Designing an antibody against a halobacterial DUF2249 protein

The starting design is an antibody Fv that rests its heavy-chain loops against a largely helical face of its target, a DUF2249 domain-containing protein from Halobacteria.

Target: MNVQVMPATTIDLRETPPPERHSKIHDSFEALSSGETLRIINDHEPKPLFYEMQAEVEAFDAANYQCEQDGPQKFVADLPKQ

Starting design: VH: QVQLVQSGGGVVQPGRSLKLSCLASGYSLVWLKMNWVKQRPGRGLEWIGRIKWQSGKTHYNQDFKDRFTISRDKSKNTLYLQMNSLRPEDTAVYYCARLQKRYFKDWGQGTLVTVSS VL: DIQMTQSPSTLSASVGDRVTITCKASENINKHLSWYQQKPGKAPKLLIYGASTLQTGVPSRFSGSGSGTDFTLTISSLQPDDFATYYCGQSNPTSSTFGQGTKVEVK

This is the structural model for those sequences.
């Protein structure tokens, strides 16, 4: 559990209305500087998002993506920007 | 899979304006980088410019920046090319195209514009 | 702007020939080079990206190589379907540039 990289921004998608989620993720990730990480909290591992960003987003450091379950229906995923 | 369907071409007189459309459908559109590419008859491909779908930020080939404007309407999932002060050398097929990272993976079918008196 | 120069402009070849097309960038673009095929009346089609990775569905007789400024598209044994015009291209965050094209035609 020891986190060596503190995220620059954290979004709890469980608190974000579904129609706003994709835009919020996009805007938050785009606002990062190189080397920063967007943390998202979700009720399942966000695999569709991972594959979408891996395919579309050059600045996404997919090799250093991490996702850990931090409780029932709580998944914490780190989306690093390179 | 992203599909691109173009419309809006035709024959116009020099000095007039024309607006081309490109309807995008498929996956999530927030990450799209959409482009316009010109091809004169018998000639090569010439990049006009690009727009990031979510932000609306544009970049242009300087040869087109003063007369051509790229925009999009997120509610209609449509990309536009506004062409002003048209000249005979603007006669061409115009493609919309999606840049995936650094390569053009999806192309529209092309729209012919003819600028003739 | 990064300029892309293809050679040759036109290439006459026969079915079965090995065809080589070159593309030179005016500055280092690492492996960020793509190849496109275009037939008359049709939109361009992506063949190769990242200098050497074949797009899904592209026959294995097509290959790409190179890094930096010098790149090559090779067709190991030309087929009737391969008579077309080929373009190289590069993209960075602010612009995209294409080579002028190479028409591969029947000898």
């Amino acid at each position: 559990m020891n986190v060596q990289v503190m995220p620059a921004t954290t979004i709890d998608l469980r608190e974000t209305p579904p129609p706003e989620r994709h835009s919020k993720i996009h805007d938050s990730f785009e606002a990062l500087s190189s080397g920063e990480t967007l943390r998202i909290i979700n009720d399942h591992e966000p695999k569709p998002l991972f594959y979408e960003m891996q395919a579309e987003v050059e600045a996404f450091d997919a090799a250093n993506y991490q996702c850990e379950q931090d409780g029932p229906q709580k998944f914490v995923a780190d989306l690093p920007k390179q | 899979q992203v599909q691109l369907v173009q419309s809006g071409g035709g024959v116009v007189q020099p000095g007039r304006s024309l607006k081309l459309s490109c309807l995008a459908s498929g996956y999530s559109l927030v990450w799209l980088k959409m482009n316009w590419v010109k091809q004169r008859p018998g000639r090569g491909l010439e990049w006009i410019g690009r727009i990031k779908w979510q932000s609306g930020k544009t970049h242009y080939n300087q040869d087109f920046k003063d007369r051509f404007t790229i925009s999009r309407d997120k509610s209609k999932n449509t990309l536009y090319l506004q062409m002003n002060s048209l000249r005979p050398e603007d006669t061409a097929v115009y493609y919309c195209a999606r840049l995936q990272k650094r390569y053009f993976k999806d192309w529209g079918q092309g729209t012919l514009v003819t600028v003739s008196s | 702007d990064i300029q892309m120069t293809q050679s040759p402009s036109t290439l006459s070849a026969s079915v079965g020939d090995r065809v080589t097309i070159t593309c030179k960038a005016s500055e280092n673009i690492n492996k960020h080079l793509s190849w496109y095929q275009q037939k008359p009346g049709k939109a361009p089609k992506l063949l190769i990206y990242g200098a050497s990775t074949l797009q899904t569905g592209v026959p294995s007789r097509f290959s790409g190589s190179g890094s930096g400024t010098d790149f090559t598209l090779t067709i190991s044994s030309l087929q009737p379907d391969d008579f077309a015009t080929y373009y190289c291209g590069q993209s960075n965050p602010t612009s995209s540039t294409f080579g002028q094209g190479t028409k591969v035609e029947v000898k």

Binder residues are marked HC (heavy chain) or LC (light chain), and unmarked residues belong to the target. Numbering is sequential along each chain. All structures and outcomes here are model predictions, untested by experiment.

In CDR-H1, HC S28, HC V30 and HC W31 meet the surface around H22, H26 and E52. HC Q54 in CDR-H2 reaches H26 and D27, while CDR-H3 faces the acidic E56 and E58. Each trial alters the baseline, the best design so far, which begins as this one.

Trial 1. HC W31 lies against H26, F29, E52, M53, E56 and V57, and hydrogen-bonds to E52. What does HC W31F do to affinity?

Result: It lowers predicted affinity. Phenylalanine picks up L49 but loses F29 and the hydrogen bond, suggesting that tryptophan's larger ring and NH donor suit this site.

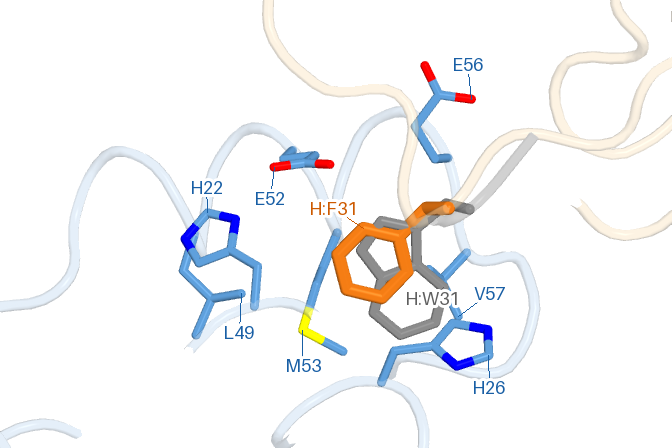
HC W31F near H26, E52 and M53, with old side chains gray, new ones orange and target residues blue. Only one of the repeated predictions is pictured each time, with dashes for its possible hydrogen bonds; some don't hold up in repeat predictions, and the text doesn't count them.

Trial 2. HC W31F now joins HC V30G and HC Q54S. The valine touches H22 and H26; the glutamine touches H26 and hydrogen-bonds to D27. True or false: this variant binds less tightly than the baseline.

Result: True, it is predicted to bind far less tightly. No reliable pose emerges. Shrinking three side chains around H26 probably removes too much packing.

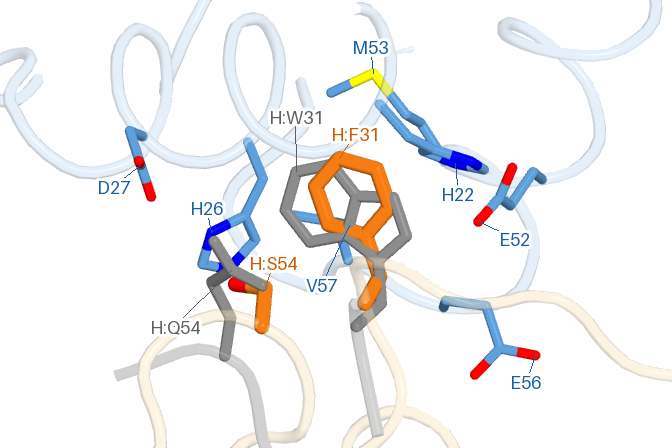
HC W31F and HC Q54S near H26, D27 and M53.

Trial 3. The swaps are HC V30I, HC K52W and HC Q54T. The valine and glutamine both rest on H26, while the lysine only grazes E30. Is complex formation favoured or disfavoured?

Result: Strongly favoured in the model, making this the baseline. Isoleucine adds I25 and E52 to valine's contacts, and its backbone hydrogen-bonds to E52. Threonine meets S23 and H26, and the new tryptophan skims H26. HC L29 gains E52, HC S28 loses its bond there, and HC W31 trades its E52 contacts for I25 and a hydrogen bond to E30. CDR-H1 may be better seated, though no single swap can be credited.

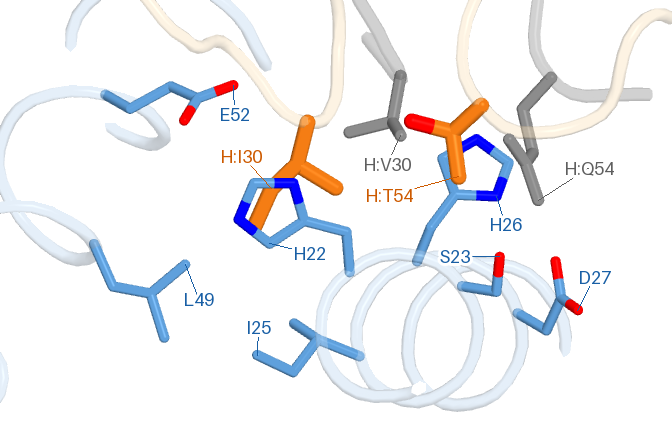
HC V30I and HC Q54T near H22, I25, H26 and E52.

Trial 4. HC I30 touches H22, I25, H26 and E52. What does HC I30L do to affinity?

Result: Predicted affinity falls sharply. Leucine keeps the backbone bond to E52 but loses H26, and HC W31 exchanges I25 for L49. Since the two residues are isomers, shape probably matters: branching next to the backbone seems to fit better.

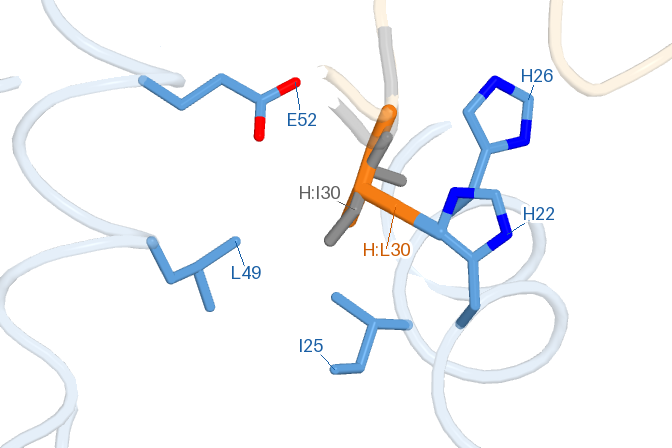
HC I30L near H22, I25, H26 and E52.

Trial 5. The swaps are HC S28Y, HC T54Q, HC S55N and HC Q100R. The serines make only glancing contacts, the threonine touches S23 and H26, and the glutamine hydrogen-bonds to E56. True or false: this variant binds less tightly.

Result: False; it is predicted to bind more tightly and becomes the baseline. Arginine forms a salt bridge with E56, and the restored HC Q54 extends to H22. Tyrosine and asparagine remain peripheral. The new charge pair is a plausible contributor among the four changes.

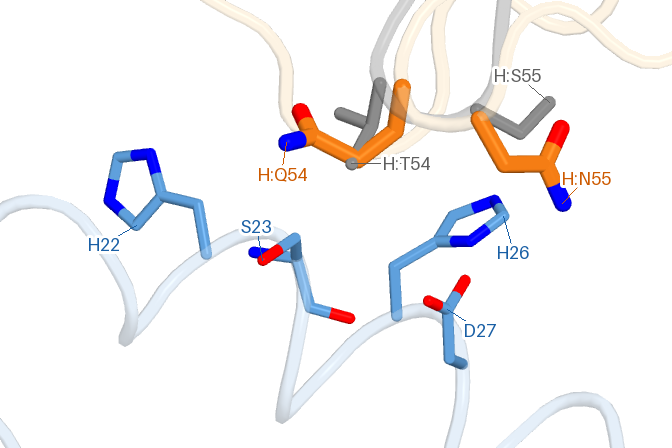
HC T54Q and HC S55N near H22, S23, H26 and D27.

Trial 6. HC L29 lies against E52 and E56, HC I30 touches H22, H26 and E52, and HC R100 pairs with E56. Do HC L29F, HC I30V and HC R100Q together favour or disfavour the complex?

Result: They strongly disfavour it in the model. Valine keeps isoleucine's partners, but phenylalanine loses E56 and glutamine cannot form the salt bridge. A looser hold on E56 is the likely cost.

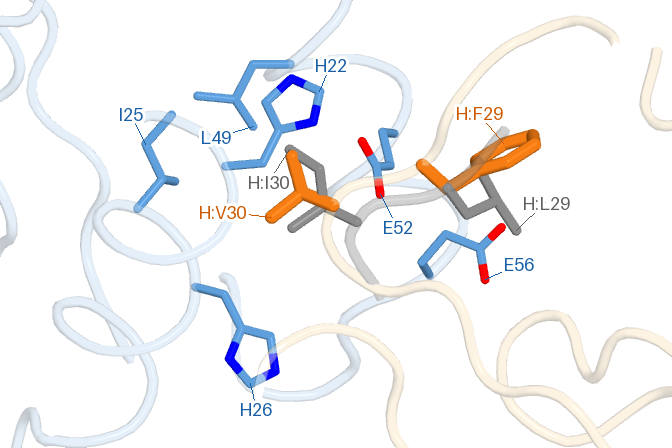
HC I30V and HC L29F near H26, E52 and E56.

Trial 7. HC L29F, HC I30V and HC R100Q return with HC Q54N, which shortens a side chain touching H22, S23 and H26. What happens to affinity?

Result: Predicted affinity is far below the baseline's, and the pose is uncertain. The other three swaps already fare badly together, so asparagine's share is unclear.

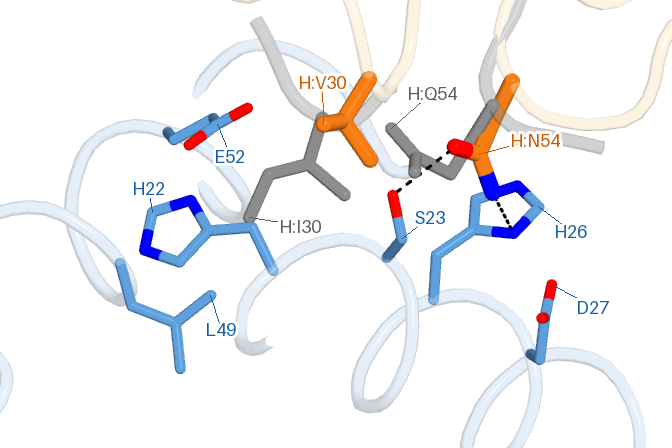
HC Q54N and HC I30V near H22, S23 and H26.

Trial 8. HC R102 lies against E58 and forms a salt bridge with it. True or false: the HC R102S variant binds less tightly.

Result: False; predicted binding tightens, and this becomes the baseline. Serine hydrogen-bonds to E58. HC K101 gains A55 and a backbone-to-backbone bond with E56, and HC K33 also bonds to the E56 backbone. The smaller residue may let CDR-H3 settle closer, outweighing the lost salt bridge.

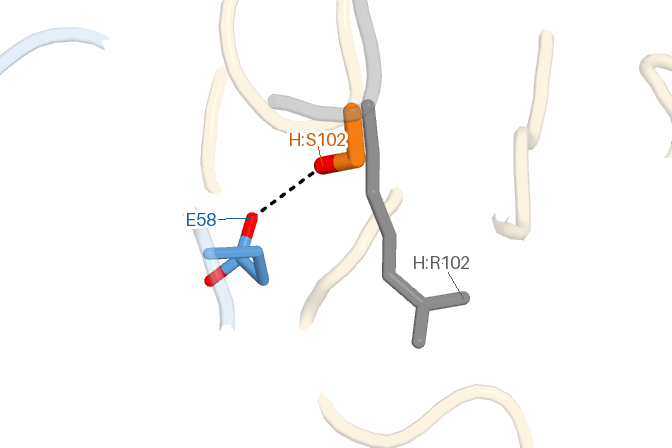
HC R102S beside E58.

Trial 9. The swaps are HC L29F, HC Q54S and HC N55S. Leucine contacts E52 and E56, glutamine spans H22, S23 and H26, and asparagine brushes H26 and D27. Is the complex favoured or disfavoured?

Result: Heavily disfavoured, by prediction. Phenylalanine only skims E52, and HC S54 loses H22. HC K74 gains a hydrogen bond to S23, but HC W52 leaves E30, and HC K33 and HC K101 lose their bonds to the E56 backbone. The disturbance appears to spread across the interface.

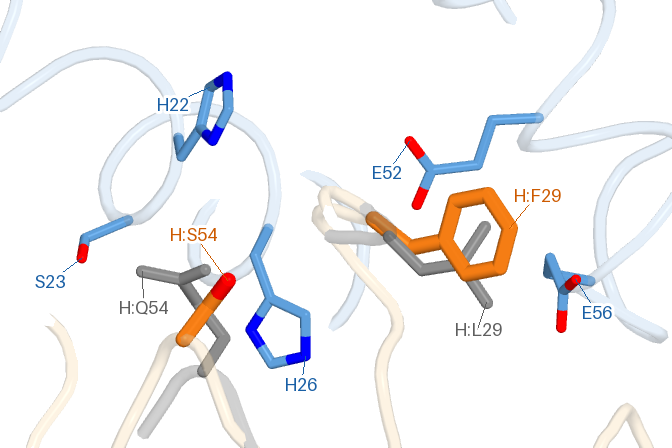
HC Q54S and HC L29F near S23, H26 and E52.

Trial 10. HC L29I, HC I30M and HC W31D alter the stretch covering H26, F29, E52 and M53. HC K101R replaces a lysine lying along Q54 to E58. What do they do to affinity?

Result: They lower predicted affinity greatly, leaving no dependable pose. One likely problem is aspartate, which puts negative charge on a partly hydrophobic patch bordered by glutamates.

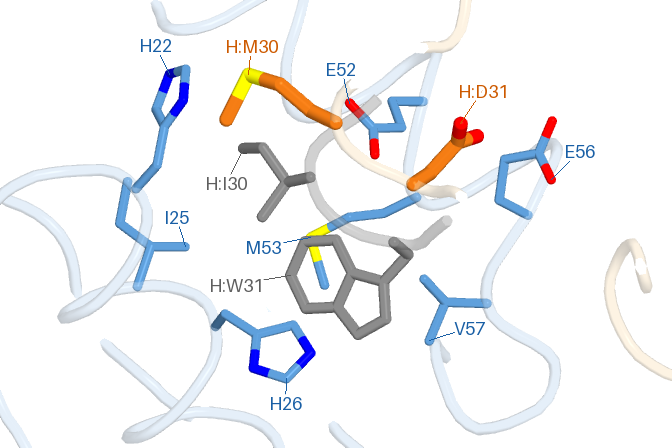
HC W31D and HC I30M, overlaid on the baseline pose, near H26, E52 and M53.

Trial 11. HC L29A and HC I30W change two residues that touch E52, and HC R98L replaces an arginine salt-bridged to E56. True or false: this variant binds less tightly.

Result: True, and by a wide predicted margin. The model cannot place it confidently. Tryptophan may crowd isoleucine's site, alanine offers little packing, and leucine cannot pair with E56.

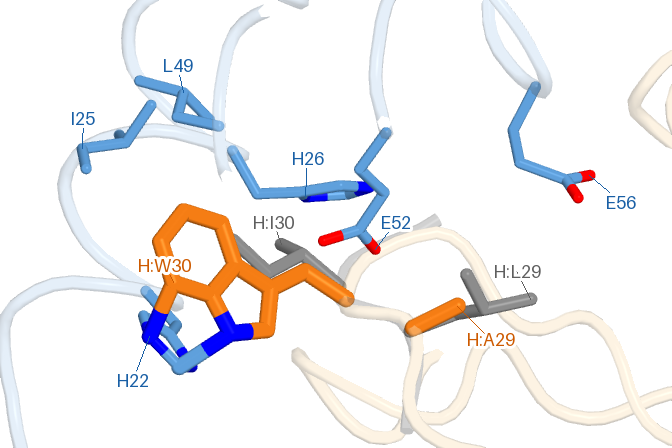
HC I30W and HC L29A near H22, H26 and E52.

Trial 12. HC K33 and HC K101 bond to the backbone of E56, while HC R100 pairs with its side chain. Do HC K33R, HC R100N and HC K101R favour or disfavour the complex?

Result: The prediction is strongly unfavourable, with no trustworthy pose. Asparagine removes a charge, and the bulkier arginine tips may fit poorly where the lysines sit.

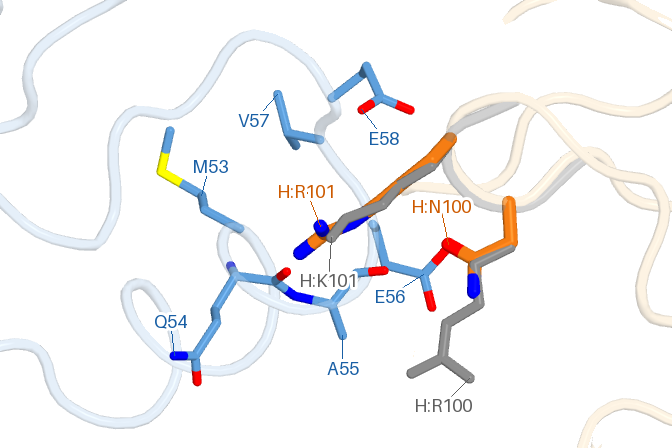
HC K101R and HC R100N, overlaid on the baseline pose, near Q54, E56 and E58.

Trial 13. HC R100 rests against E56 and forms a salt bridge with it. What does HC R100M alone do to affinity?

Result: Computed affinity drops steeply. Methionine touches A55 and E56 without a salt bridge. HC K101 loses E58 and its backbone bond to E56, and HC W52 loses E30. Methionine is also long and flexible, so arginine's charged tip is probably what matters.

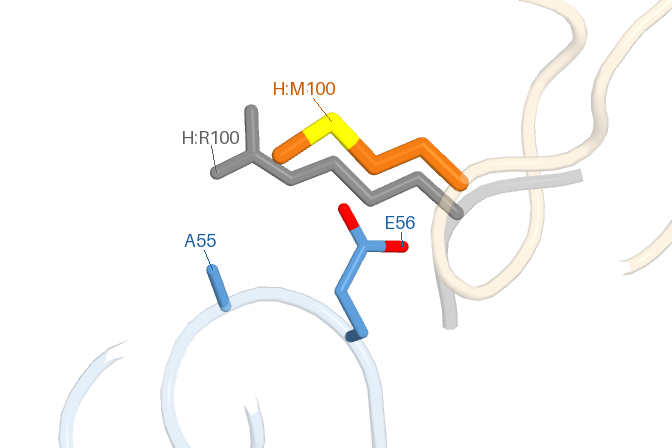
HC R100M beside A55 and E56.

Trial 14. The swaps are HC L29M, HC R98Y and HC L99G. All three old residues meet E56: the first by packing, the second by a salt bridge, the third only faintly. True or false: this variant binds less tightly.

Result: True; expected binding is much weaker, and the pose is unresolved. Tyrosine forfeits the charge pair, and glycine may loosen CDR-H3.

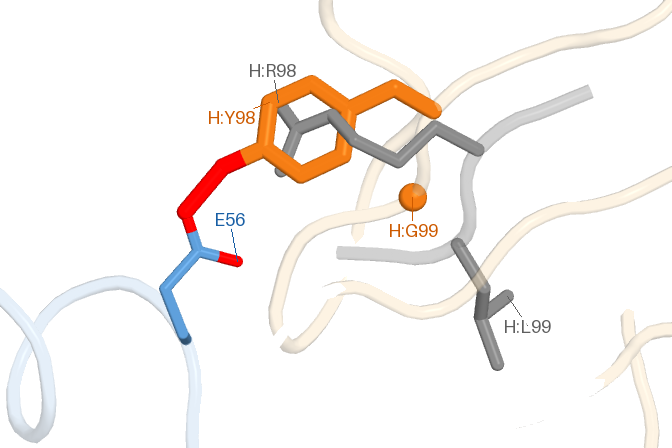
HC R98Y and HC L99G beside E56.

Trial 15. HC L29N, HC W31R and HC K33N change residues touching E52, M53 and the E56 backbone, respectively. LC H32N replaces a histidine resting on E58. Is the complex favoured or disfavoured?

Result: Strongly disfavoured in the model, which finds no convincing arrangement. Replacing leucine and tryptophan with polar residues probably strips away useful nonpolar packing, though the four effects cannot be separated.

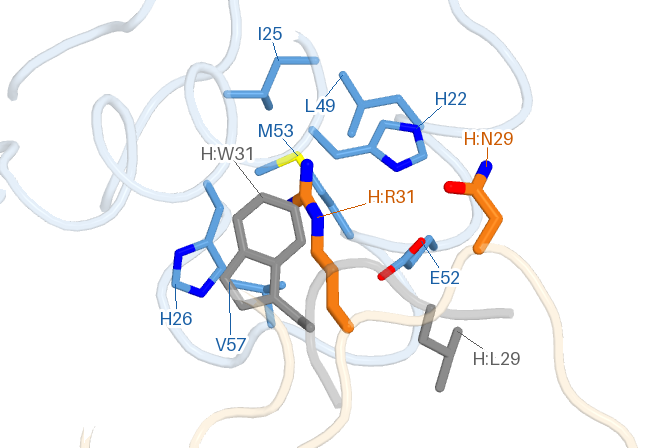
HC W31R and HC L29N, overlaid on the baseline pose, near H26, E52 and M53.

Trial 16. HC I30 and HC Q54 both touch H22 and H26, HC W52 meets E30, and HC K101 follows Q54 to E58. What do HC I30V, HC W52I, HC Q54S and HC K101Y do to affinity?

Result: They reduce predicted affinity substantially, and no pose is secure. Three side chains shrink and a positive charge near the glutamates disappears; any of these could contribute.

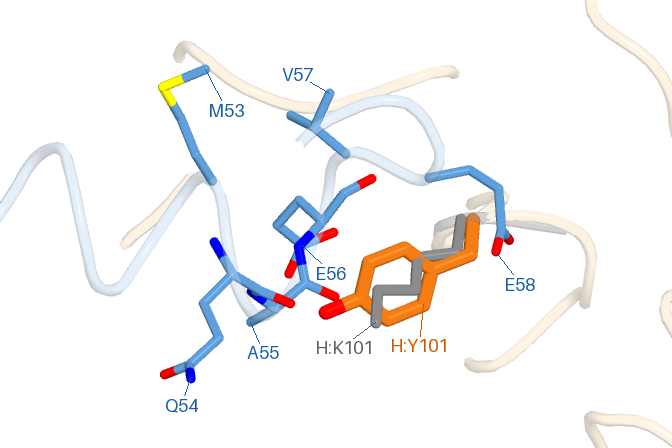
HC K101Y, overlaid on the baseline pose, near Q54, E56 and E58.

The best design overall comes from trial 8. It carries HC S28Y, V30I, K52W, S55N, Q100R and R102S, has a confidently modelled interface, and is predicted to bind far better than the start.

Final design: VH: QVQLVQSGGGVVQPGRSLKLSCLASGYYLIWLKMNWVKQRPGRGLEWIGRIWWQNGKTHYNQDFKDRFTISRDKSKNTLYLQMNSLRPEDTAVYYCARLRKSYFKDWGQGTLVTVSS VL: DIQMTQSPSTLSASVGDRVTITCKASENINKHLSWYQQKPGKAPKLLIYGASTLQTGVPSRFSGSGSGTDFTLTISSLQPDDFATYYCGQSNPTSSTFGQGTKVEVK

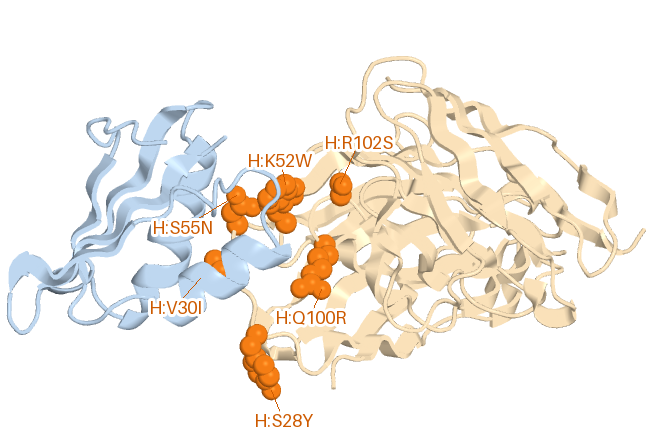
The final complex, target pale blue and binder pale orange, with side chains that differ from the start as orange spheres.

On this target, the predictions favor well-shaped hydrophobic residues in CDR-H1: isoleucine at HC 30 against H22, H26 and E52, and tryptophan at HC 31 across I25, H26, F29, M53 and V57, with a hydrogen bond to E30. Around E56 they favor positive charge, most clearly arginine at HC 100. At HC 102, a small serine bonding to E58 is preferred over arginine.

Other contacts look worth keeping, though they are never changed singly: HC L29 on E52 and E56, HC W52 on E30, HC Q54 by S23, HC R98 paired with E56, HC K33 and HC K101 on the target backbone, and LC H32 on E58. The predictions argue against leucine at HC 30, phenylalanine at HC 31, and combinations that strip CDR-H1 packing or remove a charged partner of E56.